# Designing a minibinder against an archaeal HigB family toxin

The target is a type II toxin-antitoxin system HigB family toxin from a Euryarchaeota archaeon.

Target sequence: MPFRPTRIVIHPDVDATYRELERQADAKRQPAVAIWKGFQTALKRIKRDGQWGEAIPRIPKTFRSRYGVMNLYCVDLASFHRCFYTIRCREVIFLDLVDHAEYDRLFGRKKR

Starting minibinder: QATITARRRDGGRVVLTADVDPTDDGTLIVRFPNFVLRILPAEDEPPLPAGESGSLSVDVPADADFLDFARRASEAARELRRQ

This is the structural model for those sequences.
Amino acid sequence: MPFRPTRIVIHPDVDATYRELERQADAKRQPAVAIWKGFQTALKRIKRDGQWGEAIPRIPKTFRSRYGVMNLYCVDLASFHRCFYTIRCREVIFLDLVDHAEYDRLFGRKKR
Amino acid sequence: QATITARRRDGGRVVLTADVDPTDDGTLIVRFPNFVLRILPAEDEPPLPAGESGSLSVDVPADADFLDFARRASEAARELRRQ
């Protein structure tokens, strides 16, 4: 059964990225237009079902250490950009918006 | 990068004061001295009526994590809008 979040919060750590993306999309600059539209689409889906994103079973140390989260979800946006959010007490909290290079650093293979 | 910084301790508690600005799309912008918290409207709640800017205070334990702080700030912002 899908659950509808009671609140959706943009974490302060991603606020500057969120605002810059919006500003560039308003100015019709690619790839921001596509990424911003992807995020708005994701928001519509998450508003209907907070667990709509892909659950990340092995939470990277970055998210565990910095935010203390017990769960993590990922949504593909566009142009190899992704956002991450966590769910707590029926609230969705967006924690990060990353490009392809940052995603690879978070989930890339460790050297032996 | 925003970090909640303790301003003053009263028995191990911190009080942070913020300005709250509603927007045309129902987003609440909560401006603390060191960071901004954006609360987007959820589909299950009707947008709160557009209102005047205001201020709120959040009283949390000095060791509160961000998720607990965000919850308390969201509750305070919603209560402010009902007044």

All structures and outcomes here are a structural model's predictions, plausible but never measured.

## Trial 1: F35L and F66Y

Binder F35, in strand 3, rested against target P12, while F66, in helix 1, touched target H11 and P12. Changing both gave a predicted loss, and the variant could not be placed reliably on the target. Removing one ring and adding a hydroxyl to the other may have spoiled the nonpolar cover over the proline, though either substitution could be responsible.

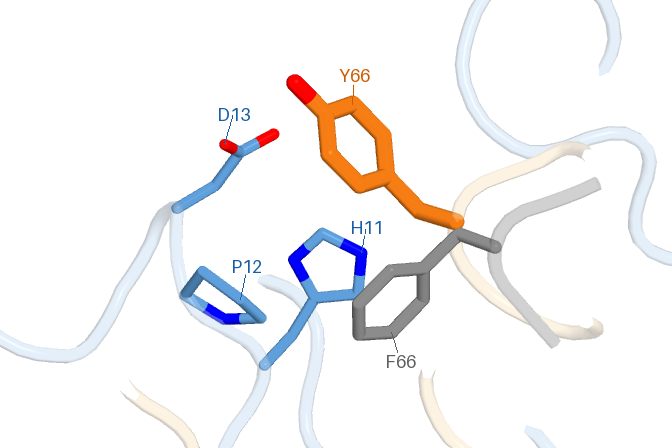
F66Y near target H11, P12 and D13, with the old side chain gray, the new one orange and target residues blue. Only one of the repeated predictions is pictured each time, with dashes for its possible hydrogen bonds; the discussion ignores those that don't recur across predictions.

## Trial 2: A2M and F35H

The binder's loop residue A2 touched target P12 and made a backbone hydrogen bond to target D13, and F35 lay against the same proline. The pair brought a predicted loss, leaving the binding position uncertain. Methionine may have crowded the site, or histidine may have been too polar a partner for proline.

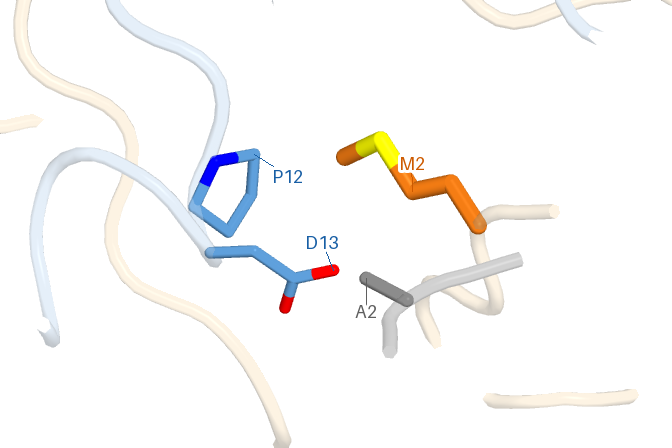
A2M beside target P12 and D13.

## Trial 3: L40F

L40, in binder strand 3, paired its backbone with target I8 and nestled against target I8, I10 and L43. Phenylalanine produced a predicted loss, with no dependable docking arrangement. This patch is hydrophobic, but a rigid ring was probably the wrong size or shape for it.

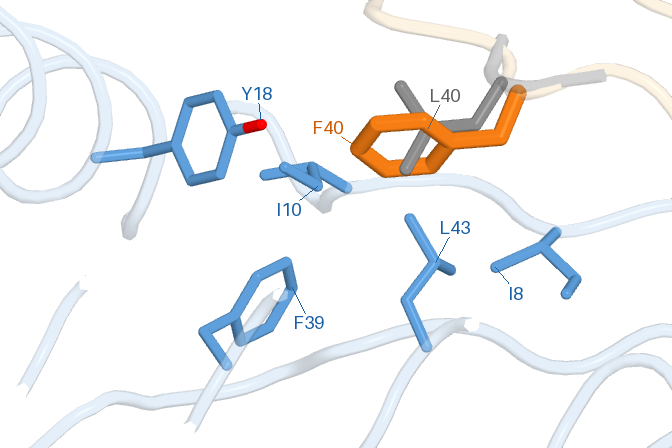
L40F among target I8, I10, Y18, F39 and L43.

## Trial 4: L37W

Binder L37, also in strand 3, lay against target V9 and P12. The predicted loss with tryptophan was large, and the model could not settle on a complex. The bulky indole may have kept the strand from lying flush with the target.

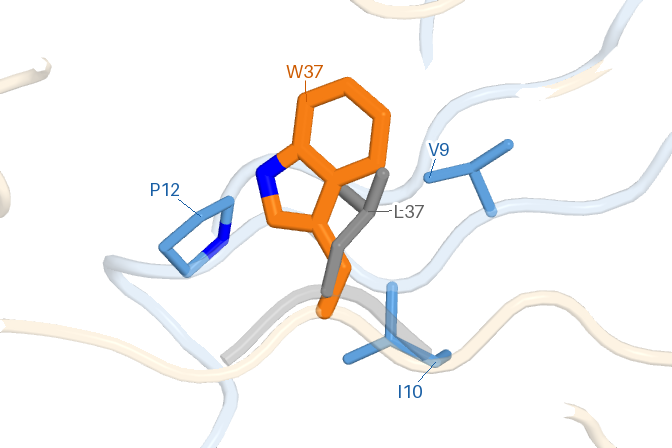
L37W next to target V9, I10 and P12.

## Trial 5: D19T and L67P

Binder D19, in strand 1, had no consistent contact with the target, while L67, in helix 1, touched target R88 and I93. The result was a predicted gain, and this variant became the running best.

P67 kept the leucine's partners and T19 stayed clear of the interface. Binder F66 now reached target I93, while A2 came off target P12. Proline often suits the first turn of a helix and may have steadied this one, but D19T could also have helped through the binder's fold.

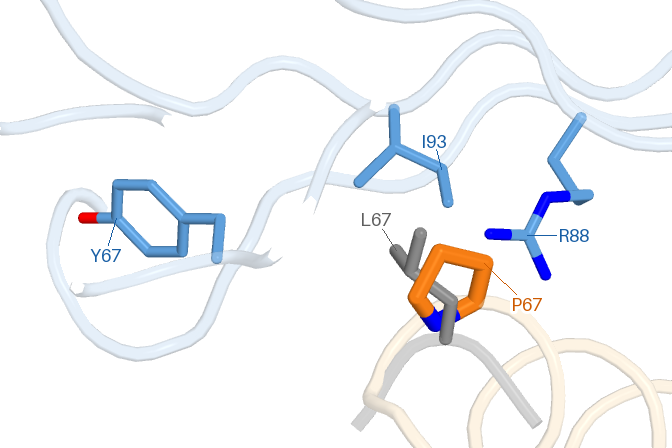
L67P near target Y67, R88 and I93.

## Trial 6: R38F and L40V

Binder R38, in strand 3, paired its backbone with target I10, formed a salt bridge with D15 and touched I10, Y18 and the like-charged R19. L40 occupied the target's I8, I10 and L43 patch. The predicted outcome was essentially unchanged, so the running best stayed.

The binder had nevertheless slid along the target by two residues. F38 took over the old contacts of L40, while V40 paired with target T6 and touched T6, I8 and K47. Binder L37 left target V9 and P12, and D25 and T27 picked up target K47. A ring could apparently occupy the hydrophobic patch in this different alignment.

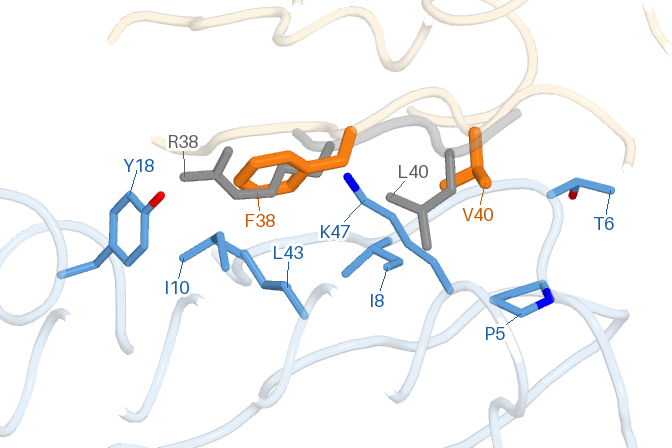
R38F and L40V, with the old binder laid onto the new pose, near target T6, I8, I10, L43 and K47.

## Trial 7: L40I and R71V

Binder L40 still sat on target I8, I10 and L43, and R71, in helix 1, leaned against target E91. Together the substitutions delivered a predicted gain and were carried forward.

I40 preserved the leucine's backbone pairing and contacts, while V71 met target R88 and C89. Binder I39 also gained contact with target V9, though P67 left target I93. Isoleucine favors strands, and valine removed a positive charge near target R88. Either could explain the gain.

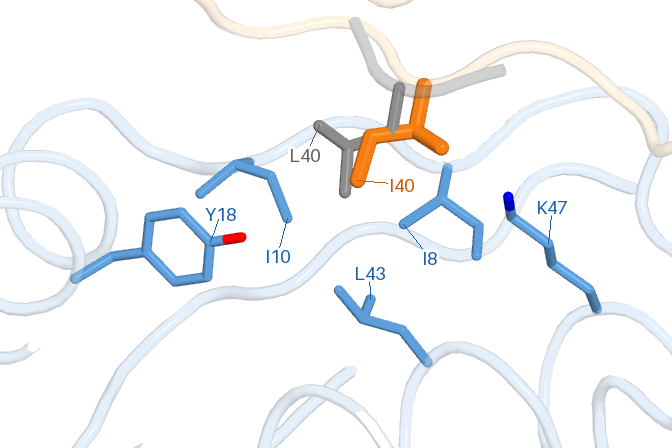
L40I among target I8, I10, Y18, L43 and K47.

## Trial 8: R38E and I40M

Binder R38 was paired with target I10 and bridged to D15, while I40 filled the neighboring hydrophobic patch. A large predicted loss followed, and no trustworthy complex emerged. Glutamate might have suited target R19, but it would also have faced the negative D15. Flexible methionine may separately have loosened the strand.

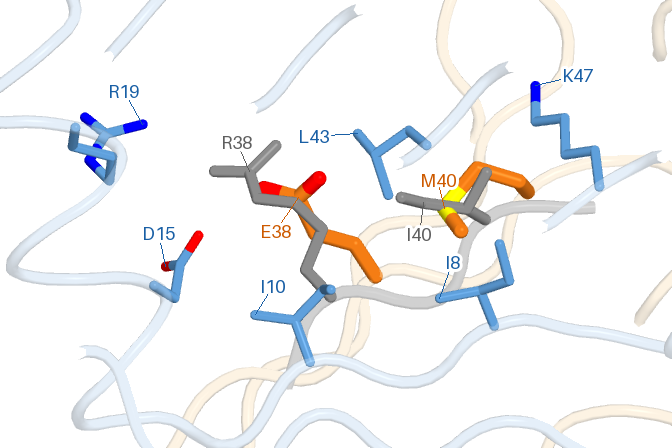
R38E and I40M, laid onto the earlier design's pose, near target I8, I10, D15, R19 and L43.

## Trial 9: A42G

A42, in the binder loop after strand 3, touched target T6 and shared a backbone hydrogen bond with it. Removing its methyl group yielded a predicted gain, making this the running best.

G42 kept only the backbone bond. Binder E75 gained a salt bridge with target R7 while approaching the like-charged E91, and binder R81 moved away from that arginine. Binder I40's side chain left target I8, and S74 lost a backbone bond to target R7. Glycine's flexibility may have let the binder settle into a better electrostatic fit.

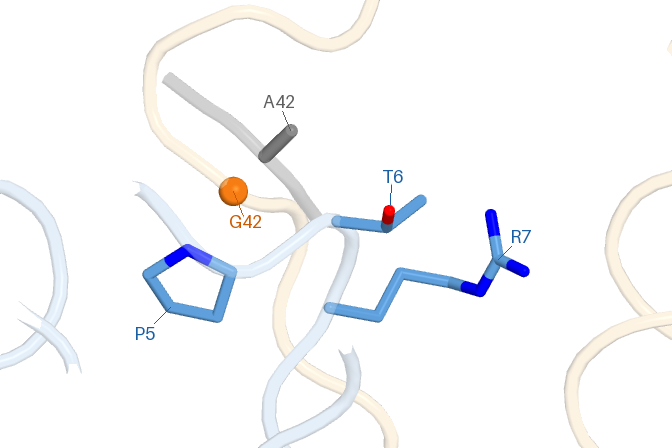
A42G alongside target P5, T6 and R7.

## Trial 10: I39V and L56F

Binder I39, in strand 3, touched target R7 and V9, whereas L56, in strand 4, had no lasting target contact. The prediction hardly moved, and neither substitution was kept. V39 reached only target R7, F56 remained off the interface, and binder S74 lost its hydrogen bond to target R7. The missing contacts seemed to cost little.

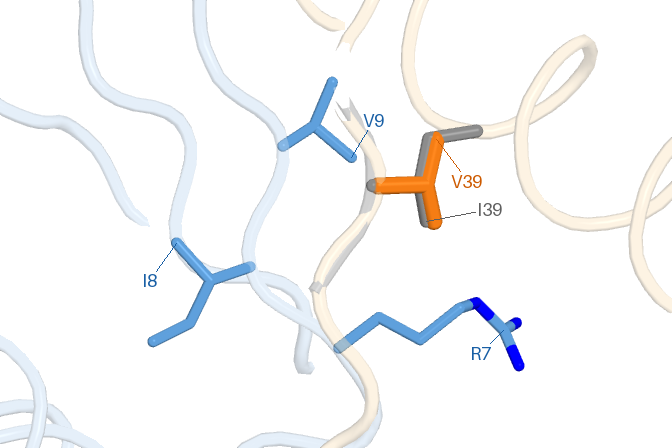
I39V beside target R7, I8 and V9.

## Trial 11: G42R and E43K

Binder G42 bonded to the backbone of target T6, and its loop neighbor E43 formed salt bridges with target R4 and R48. Making both positive led to a predicted loss.

R42 touched target T6 without the backbone bond, and K43 found no stable partner. Salt bridges from binder D44 to target R4 and from binder E75 to target R7 also vanished. Repulsion from this arginine-rich surface is a likely cause, as is the loss of glycine's flexibility.

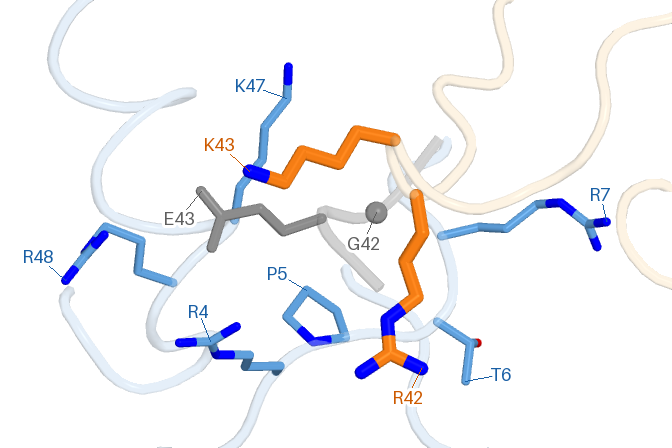
G42R and E43K near target R4, T6, R7, K47 and R48.

## Trial 12: Q1D and V36T

The binder's N-terminal Q1 grazed target D13, and V36, in strand 3, brushed target I10, P12 and D15. There was no clear predicted change, and the running best stood. D1 lost touch with the target, T36 still skimmed target P12 and D15, and binder E75 lost its bridge to target R7. Both substituted positions were probably too peripheral to matter much.

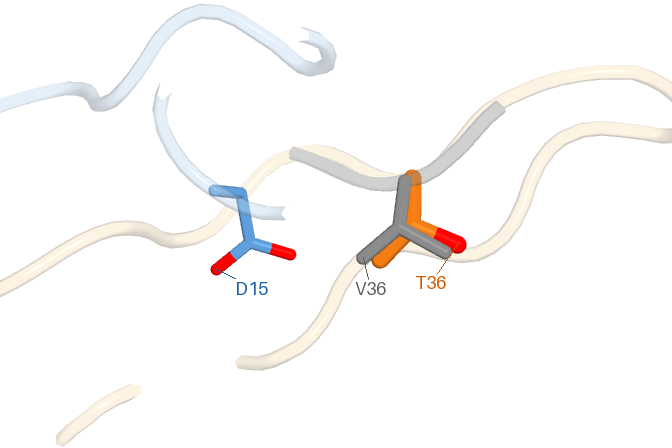
V36T near target D15.

## Trial 13: E43K and F66L

Binder E43 bridged target R4 and R48, while F66 spanned target H11, P12, I93 and L95. This combination suffered a large predicted loss.

K43 lay against the target's positive K47 and R48. L66 touched only target H11 and Y67, giving up the ring's hydrophobic partners. Leucine probably could not cover the same surface, but with a charge reversal alongside, it cannot take all the blame.

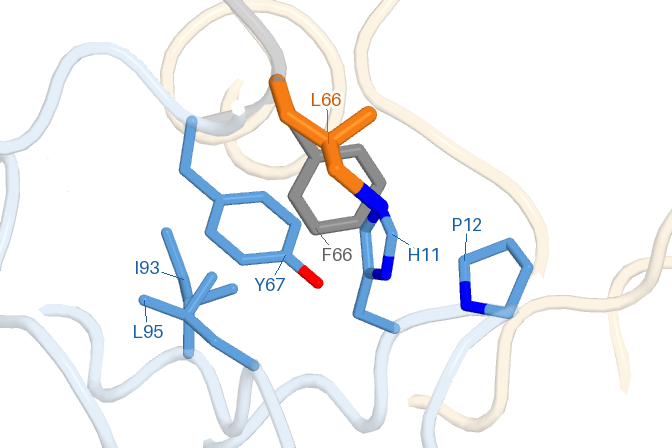
F66L among target H11, P12, Y67, I93 and L95.

## Trial 14: I39V and S74E

Binder I39 contacted target R7 and V9, and S74, in helix 1, hydrogen-bonded to target R7 and E91. The pair caused a large predicted loss.

V39 again touched only target R7. E74 made a salt bridge with that arginine but no bond to target E91, and binder E75 lost its own bridge to target R7. Since I39V had been tolerated in trial 10, S74E was the likelier cause, perhaps because it put a longer, negative side chain near target E91.

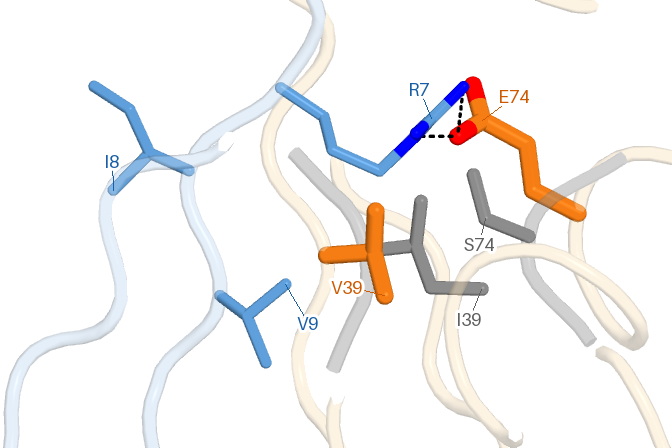
S74E and I39V, with the old binder laid onto the new pose, near target R7, I8 and V9.

## Trial 15: L37P

In the running best, binder L37 rested on target P12. Proline there meant a large predicted loss. P37 still touched target P12 and neighboring binder R38 left target Y18, which hardly accounts for so big an effect. Proline lacks a backbone NH and fits strands poorly, so it may have distorted the one that pairs with the target.

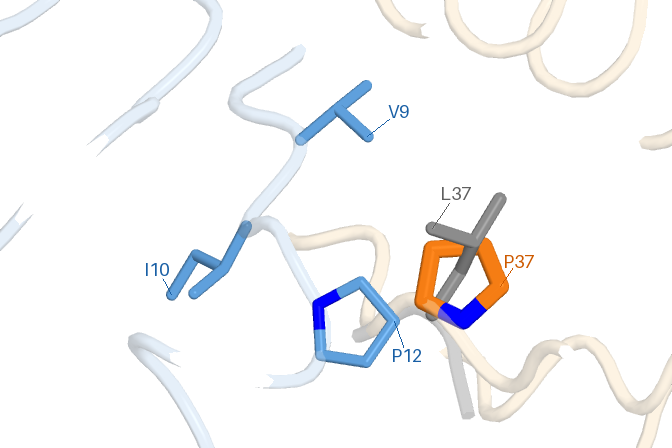
L37P next to target V9, I10 and P12.

## Trial 16: E43Q

Binder E43 held salt bridges to target R4 and R48. Neutralizing it left the prediction about level, and the substitution was not adopted. Q43 only skimmed target R4, P5, K47 and R48. The bridges therefore looked dispensable, suggesting that any harm from E43K came more from adding positive charge than from removing negative charge.

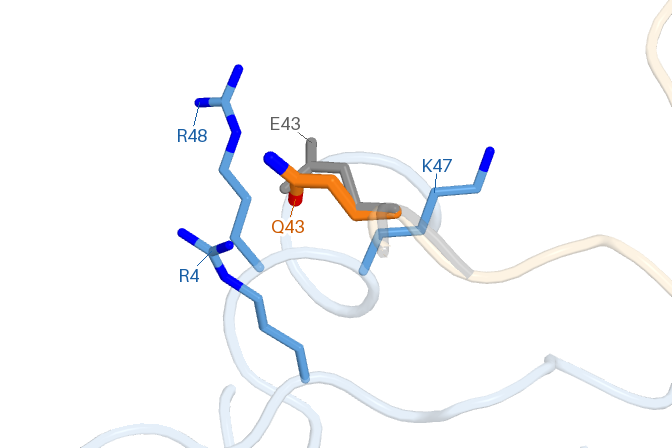
E43Q near target R4, K47 and R48.

## Trial 17: I39V

Binder I39, lying against target R7 and V9, was now shortened on its own. It registered neither a predicted gain nor a loss, and isoleucine stayed. V39 gave up target V9, and binder S74 again lost its bond to target R7. Valine, also a good strand former, seemed sufficient, which pointed more firmly to S74E as the cause of trial 14's loss.

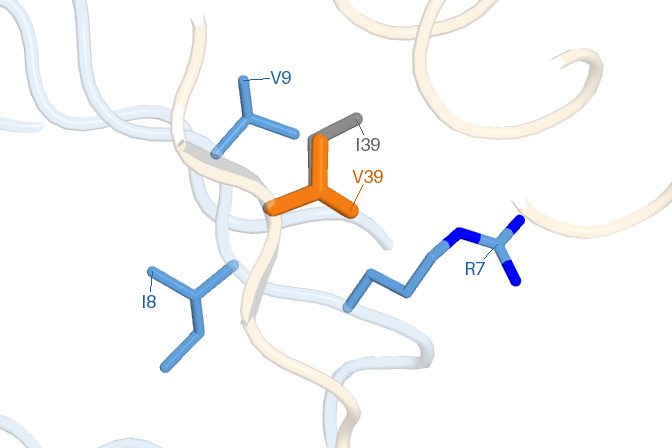
I39V beside target R7, I8 and V9.

## Trial 18: D65S

D65, in the binder loop before helix 1, touched target Y67 and G68 and formed a salt bridge with R88. Serine made little predicted difference and was not retained. S65 just brushed target Y67 and G68, and binder E75 lost its bridge to target R7. Binder D68, which also paired with target R88 in the running best, may have made D65's charge redundant.

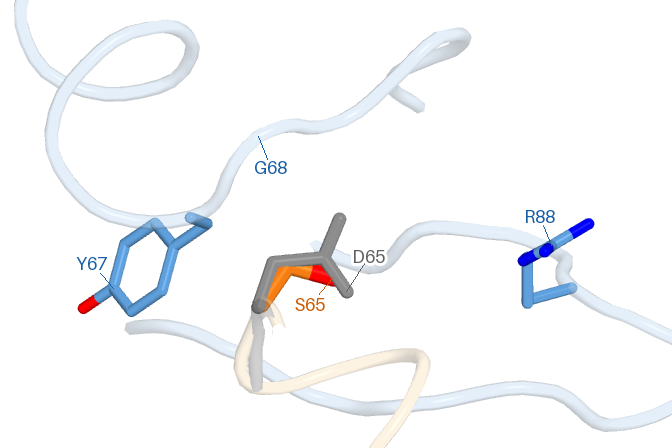
D65S near target Y67, G68 and R88.

## Trial 19: Q1D

Binder Q1 made only glancing contact with target D13. With aspartate, the predicted outcome held steady and the running best remained. D1 had no persistent target contact, as expected of a loose chain end.

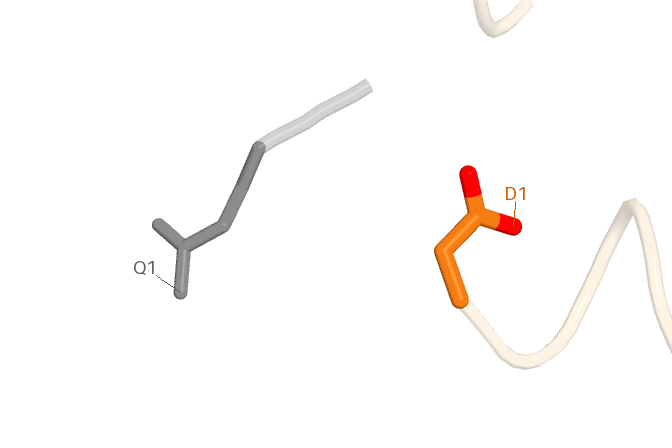
Q1D, with the old binder laid onto the new pose and no target residue close enough to draw.

## The best design

The design from trial 9 was the best overall, a large predicted gain over the start with a confidently modelled interface. It carried D19T, L40I, A42G, L67P and R71V.

Final sequence: QATITARRRDGGRVVLTATVDPTDDGTLIVRFPNFVLRIIPGEDEPPLPAGESGSLSVDVPADADFPDFAVRASEAARELRRQ

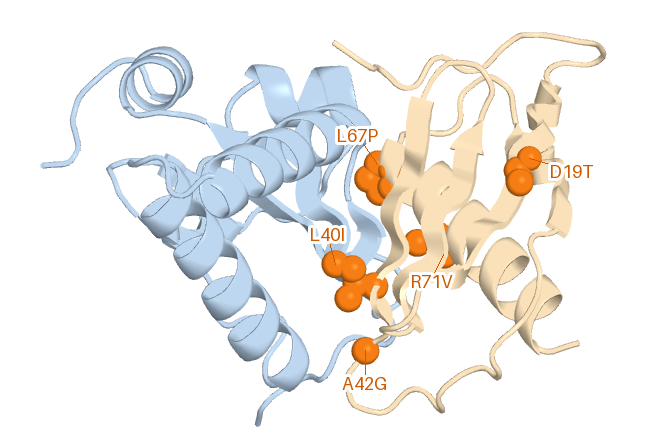
The final complex, with the target pale blue, the binder pale orange and side chains that differ from the start as orange spheres.

## What this target wants from a binder

The predictions favor a binder strand that pairs with the target's backbone, joining binder R38, I40 and G42 to target I10, I8 and T6. In this alignment they favor arginine at 38 facing target D15, a branched aliphatic side chain at 40 against target I10 and L43, and glycine at 42. Leucine suits binder position 37, and either isoleucine or valine serves at 39.

They also favor hydrophobic cover from binder F35 over target P12, and from F66 over target H11, P12, I93 and L95, although neither ring was changed alone. Along helix 1, the preferred design has P67 and V71 near target R88, each introduced with a second substitution, and a small polar residue at 74 between target R7 and E91.

Acidic binder residues complement the target's arginines, but the bridges from binder positions 43 and 65 each appeared optional. The predictions argue against tryptophan or proline at binder position 37, phenylalanine at 40 and glutamate at 74. More tentatively, they disfavor an acid at 38 and positive charge in the loop at 42 and 43.